Interviewer: The target is the cellobiose-specific IIA component of the PTS system from Halanaerobium.

Its sequence is: MMELQNALIEIISISGEVKKKFLKAVKYAKNNEFEQAEEIFNEAEDQLIKAHLKQTELIKQEANGDKIEGSLMLTHAQDHLMTAILLKDMAQEFIDLYDRFESE

The starting binder is: SRRQPTPRELDEFIGRLRALIEASDAEFRRLAEARARGGDPAAQVERVMARGKASVRGALLDIIEVISDPEDAPLVARVRQRK

Predicted complex (target, then binder):
Amino acid sequence: MMELQNALIEIISISGEVKKKFLKAVKYAKNNEFEQAEEIFNEAEDQLIKAHLKQTELIKQEANGDKIEGSLMLTHAQDHLMTAILLKDMAQEFIDLYDRFESE
Amino acid sequence: SRRQPTPRELDEFIGRLRALIEASDAEFRRLAEARARGGDPAAQVERVMARGKASVRGALLDIIEVISDPEDAPLVARVRQRK
């Protein structure tokens, strides 16, 4: 399997993993487990940053060459990352809501 | 010990969600315009924007599913108390 295609598949897989972790963070916050929410949220955010940097590098490589073969897969990976970033930002807002107005 | 959000605090939360949705739309448009090639770039942008809107809907539904899980009733009680 080609090195570029492996990198793009990895980015898509990481995007799926981090989405699940962000949702789990919201569930932890819903249950007043804010230490666990912060831990898994930060873990997912670190993974997302690394995947985004990798995607940026691959975009730069395509802009400098004739990598038409990877364009559709690259677009697919970008869409997955953007969706994961949106979910991260939304999850943070709901975690903050739970934390700010929790009931005891 | 319980605290309900004020109308202003609720408006601020809703405003931040709106800003995130608007930022997401702007980013999808920027990406769509950068990708646009060939004879029908407007159609390409429209397709990407439709995917962006689906992404927003999906993220909201995923979060709603998590907070609406019957086994996690405490949030439902807090939401009702806001009224």

All structures and binding effects here are computed, and only experiments could confirm them. What does L17E do to the binder?

Designer: Predicted binding is much weaker. L17, in the binder's first helix, rests against the target's E93 and F94, and with glutamate there the complex has no reliable predicted arrangement. The likely cost is losing a hydrophobic partner for F94 while placing a negative charge beside E93.

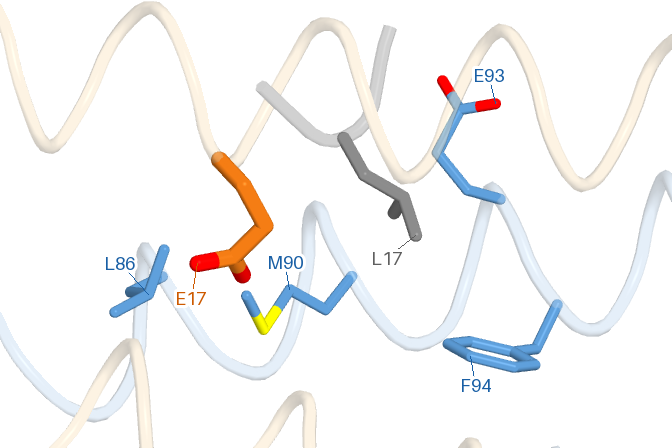
Binder substitution L17E, with the old side chain in gray, the new one in orange, and target residues L86, M90, E93 and F94 in blue. Each close-up shows one of several predicted models, with close polar atoms joined by dashes; the text counts only contacts that most of the models share.

Interviewer: What about E9F, in the same helix?

Designer: It weakens predicted binding sharply. The binder's E9 forms a salt bridge with the target's R100 and lies against both R100 and F101. Phenylalanine might seem a good neighbor for F101, but it cannot pair with the arginine's charge. That may explain the loss, though the variant's placement is too uncertain to show what the ring does.

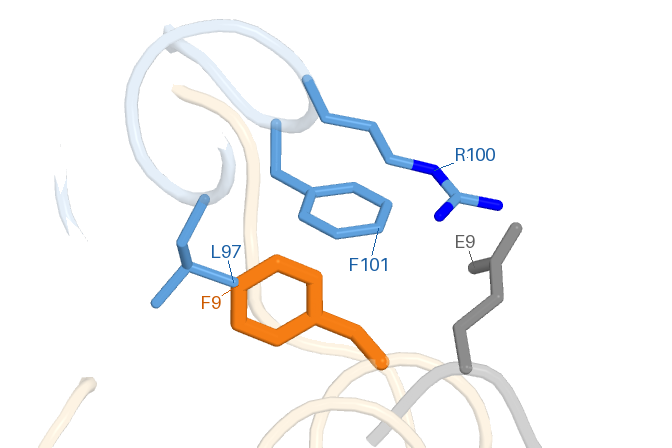
Binder substitution E9F with target residues L97, R100 and F101.

Interviewer: How does F28I fare?

Designer: The variant is predicted to bind far more weakly. F28, further along the binder's first helix, presses on the target's M82, and with isoleucine no dependable binding mode emerges. Both side chains are hydrophobic, so size or shape probably matters. Aromatic rings often pair well with methionine.

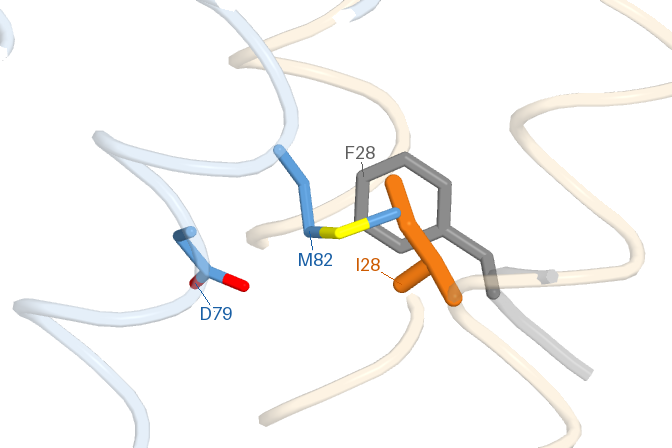
Binder substitution F28I beside target residues D79 and M82.

Interviewer: And R16Y?

Designer: Predicted binding drops a long way. R16, also in the binder's first helix, lies along the target's E93 and forms a salt bridge with it. Tyrosine offers bulk and a hydrogen-bonding group but no positive charge, which is plausibly what this spot needs. Its own contacts cannot be assigned with confidence.

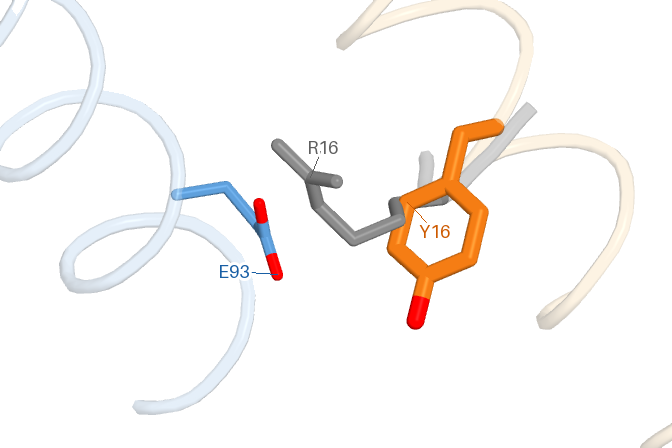
Binder substitution R16Y next to target residue E93.

Interviewer: What happens with R16E at that position?

Designer: Again, predicted binding is much weaker, with no trustworthy docked structure. The original arginine sits near the target's R100, so reversing its charge could relieve some repulsion, but it also sets an acid against the target's E93. Both substitutions at binder position 16 remove the salt bridge, which suggests that this pairing outweighs the nearby like charge.

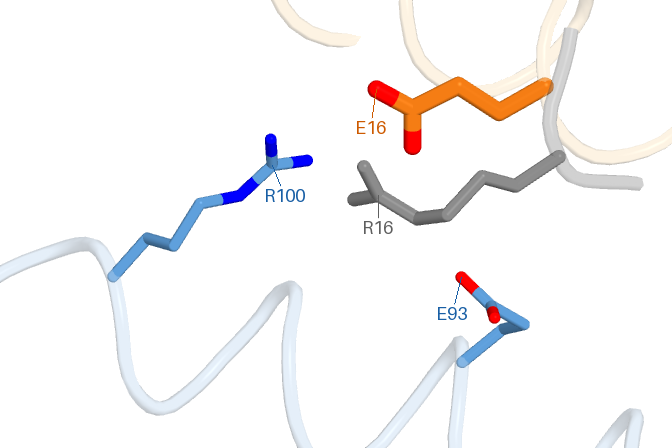
Binder substitution R16E with target residues E93 and R100.

Interviewer: What is the effect of F13L?

Designer: It causes a large loss in predicted binding. From the first helix, the binder's F13 spans the target's E93, F94 and L97. Leucine keeps the hydrophobic character, yet the binder no longer has a well-defined place on the target. I infer that the smaller side chain cannot cover this patch as the broad ring does.

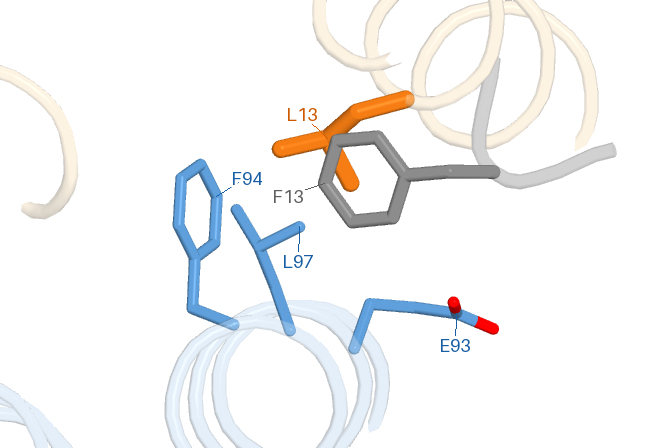
Binder substitution F13L among target residues E93, F94 and L97.

Interviewer: Back at binder position 28, what does F28V give?

Designer: Far weaker predicted binding, so the starting sequence remains the working design. The ring that meets the target's M82 is gone, and the bound arrangement is again uncertain. Valine and isoleucine are both smaller than phenylalanine and branch close to the backbone, so lost reach, a poorer fit in the helix, or both could account for the two results.

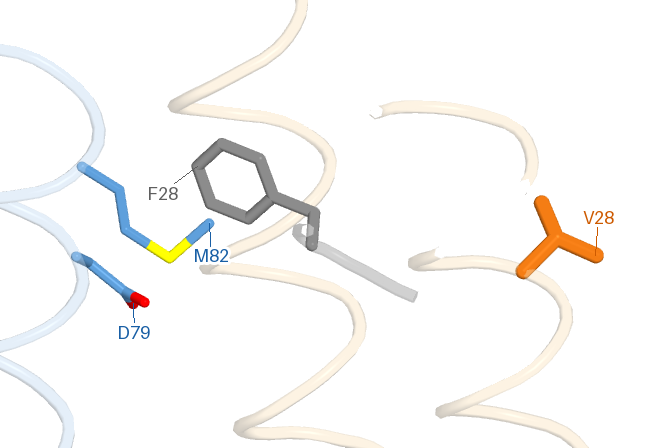
Binder substitution F28V beside target residues D79 and M82.

Interviewer: What about K83L, at the binder's C-terminus?

Designer: Predicted binding is much stronger, and this variant becomes the working design. Neither lysine nor leucine at this loop position keeps a steady contact with the target, so the changes appear elsewhere. Binder L17 now touches target M90, and binder D72 gains a hydrogen bond to target Y98. Binder I67 trades its backbone hydrogen bond to target K30 for packing against that residue, while binder V66 loses touch with target V26. The substitution may alter how the binder settles, but the contacts do not explain so large a gain.

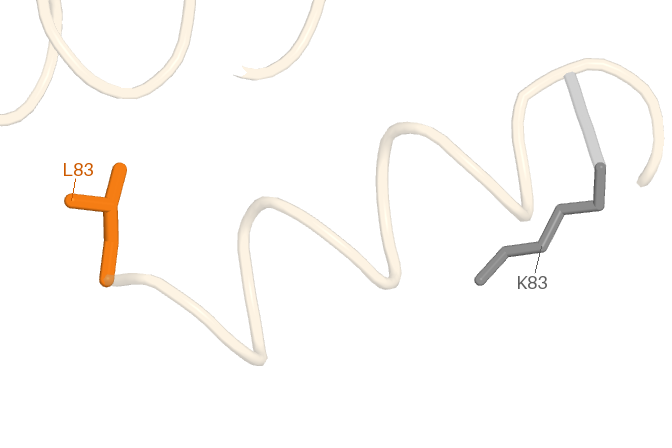
Binder substitution K83L, with no target residue near enough to be drawn.

Interviewer: With K83L in place, how does D72I do?

Designer: Predicted binding is about the same, and the substitution is not kept. D72, in a binder loop, has a salt bridge to the target's K30 and both touches and hydrogen-bonds to Y98. Isoleucine gives these up and leans on the target's L97. Other contacts shift too: binder D69 swaps its salt bridge to K30 for a hydrogen bond to Y98, and binder V76 reaches target F94. The gains and losses seem to cancel.

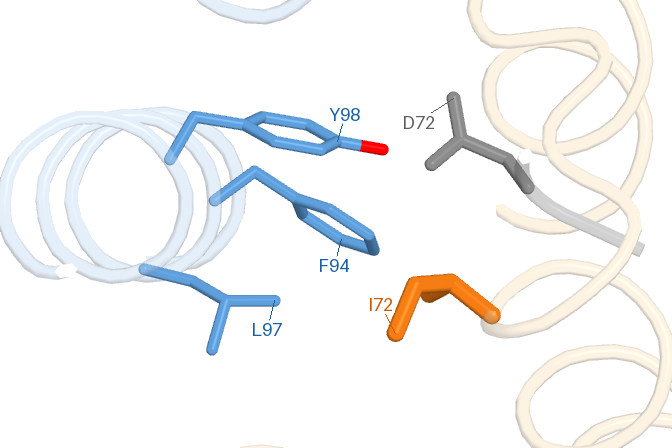
Binder substitution D72I with target residues F94, L97 and Y98.

Interviewer: And E22R?

Designer: It leaves predicted binding essentially unchanged, so the working design keeps E22. Neither side chain at this first-helix position engages the target in a lasting way, which probably explains why a charge reversal is tolerated here.

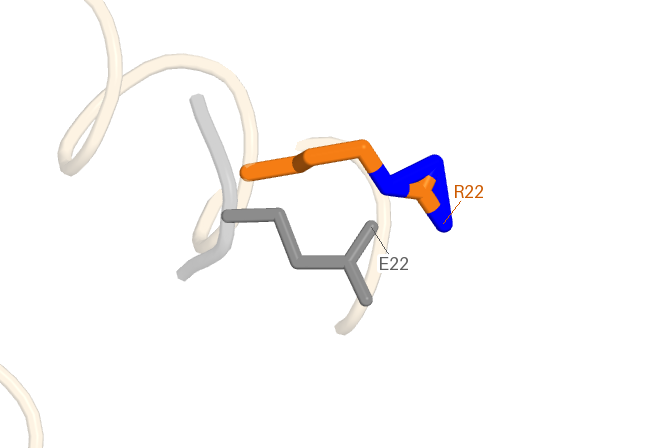
Binder substitution E22R, with no target residue close enough to show.

Interviewer: What does R82L do?

Designer: Predicted binding is stronger, and R82L joins K83L in the working design. Position 82 is in the binder's third helix and has no stable target contact before or after. Elsewhere, binder V66 regains target V26, binder D69 settles against target K30, and binder L75 meets target Y98. In exchange, binder I67 leaves K30, and binder D72 loses its salt bridge to K30 and hydrogen bond to Y98. Leucine may help seat the third helix, but that is an inference about an indirect effect.

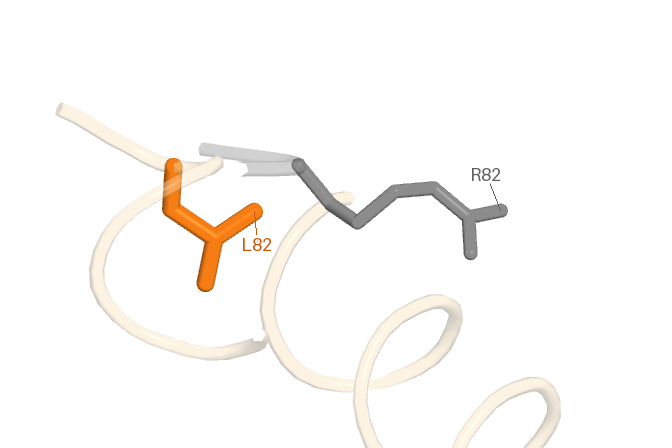
Binder substitution R82L, with no target residue within drawing range.

Interviewer: How does S55Q compare with that design?

Designer: The two are about level in predicted binding, so serine stays. S55, in the binder's second helix, touches the target's T83. Glutamine keeps that contact and adds a hydrogen bond to it. The bond may only repay the cost of taking a flexible polar side chain away from water and holding it still.

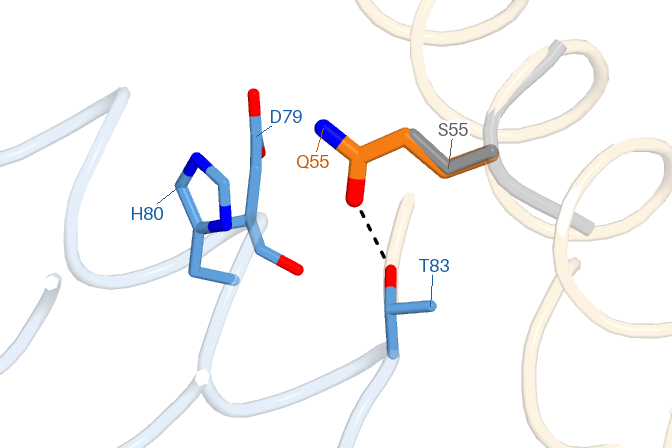
Binder substitution S55Q with target residues D79, H80 and T83.

Interviewer: What comes of D69Y?

Designer: There is no real change in predicted binding, and it is not carried forward. The binder's loop residue D69 lies against the target's K30 and forms a salt bridge with it. Tyrosine retains only the packing. Perhaps a ring along the lysine's carbon chain makes up the difference, or this salt bridge contributes little.

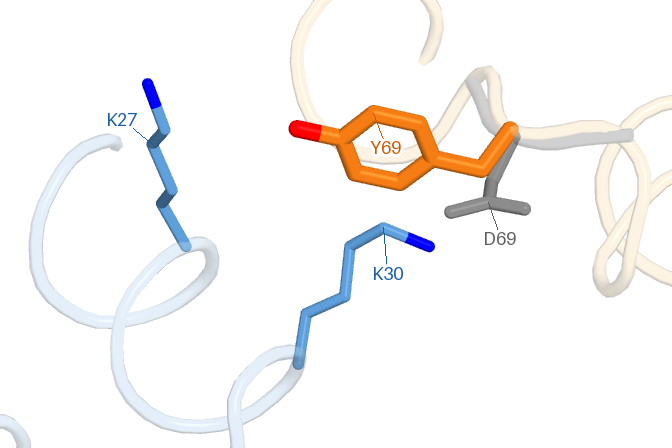
Binder substitution D69Y near target residues K27 and K30.

Interviewer: And K53R?

Designer: Predicted binding holds steady, so lysine remains. The substitution preserves a positive charge at a second-helix position where neither residue consistently reaches the target. Binder R35 picks up packing against target T75, with no evident benefit.

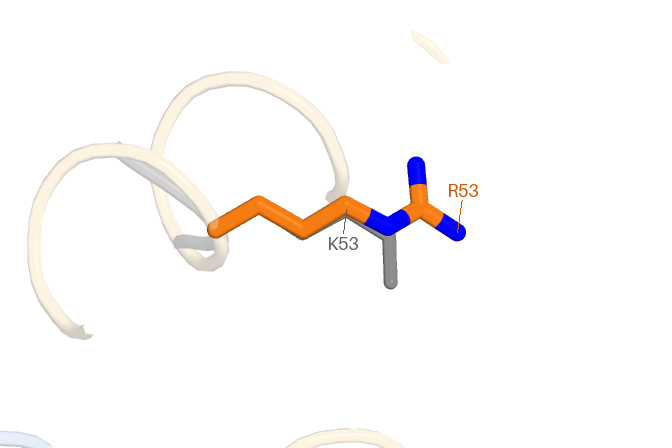
Binder substitution K53R, with no target residue near enough to appear.

Interviewer: What does D72I do now that R82L is present?

Designer: Once more, predicted binding hardly moves, and aspartate stays. In this working design, binder D72 only grazes the target's K30 and Y98, whereas isoleucine sits against L97 and Y98. Binder V66 also gains a backbone hydrogen bond to K30. Apparently offsetting this, the binder loses the salt bridge from D69 to K30, the contact from L75 to Y98, and a hydrogen bond between the backbones of its R3 and the target's F101.

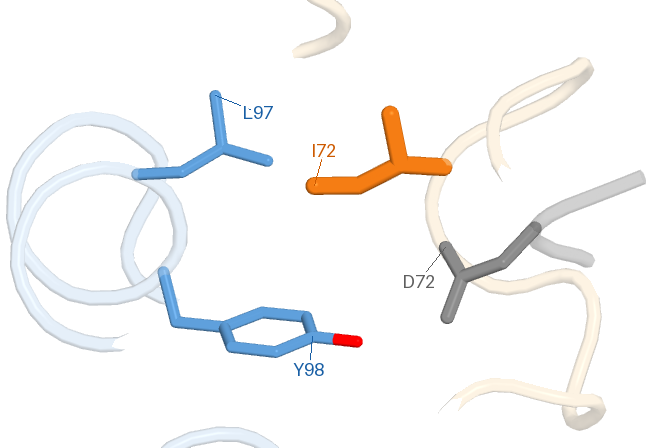
Binder substitution D72I with target residues L97 and Y98.

Interviewer: What about I67V?

Designer: Predicted binding is much as before, so isoleucine is retained. I67, in the binder's second helix, contacts the target's F94, and valine touches both F94 and Y98. Binder V66 and S68 gain backbone hydrogen bonds to target K30, while binder L75 loses Y98. This region seems able to adjust around a slightly smaller hydrophobic residue.

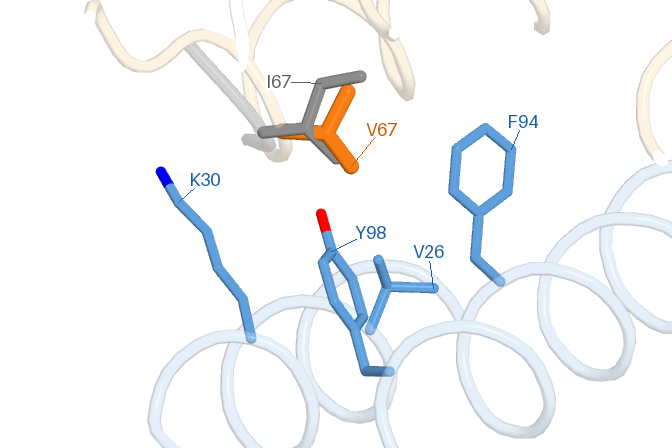
Binder substitution I67V with target residues V26, K30, F94 and Y98.

Interviewer: Which design is best overall?

Designer: The one carrying R82L and K83L. It is predicted to bind much more strongly than the start, and its interface is modelled with confidence.

Its sequence is: SRRQPTPRELDEFIGRLRALIEASDAEFRRLAEARARGGDPAAQVERVMARGKASVRGALLDIIEVISDPEDAPLVARVRQLL

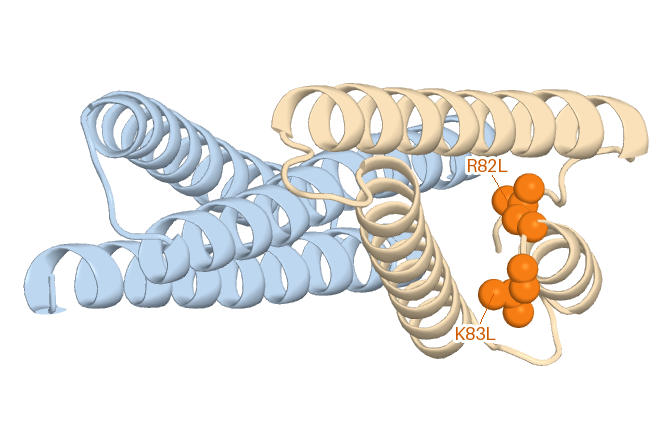
The whole complex, with the target in pale blue, the binder in pale orange, and the side chains changed by R82L and K83L as orange spheres.

Interviewer: So what does this target want from a binder?

Designer: The predictions favor hydrophobic coverage of the target's helical surface from M82 through L86, M90 and F94 to F101, with complementary charges alongside. On the binder's first helix, that means phenylalanine at 13 and 28, leucine at 17, an acid at 9 for target R100, and a positive charge at 16 for target E93. Avoid replacing those rings with smaller aliphatic side chains, putting an acid at 17, or removing either salt bridge.

In the modelled complex, the binder's L20, L31, V56, L60, I63, L75 and V79 extend the hydrophobic face, and its R35 and R51 pair with the target's E62 and D79, though no variant tests these positions. Binder positions 55, 67, 69 and 72 tolerate the substitutions tried, but new contacts there bring no clear predicted gain. The predictions also favor leucine over the original basic residues at binder positions 82 and 83, which appear to shape the interface without steadily touching the target.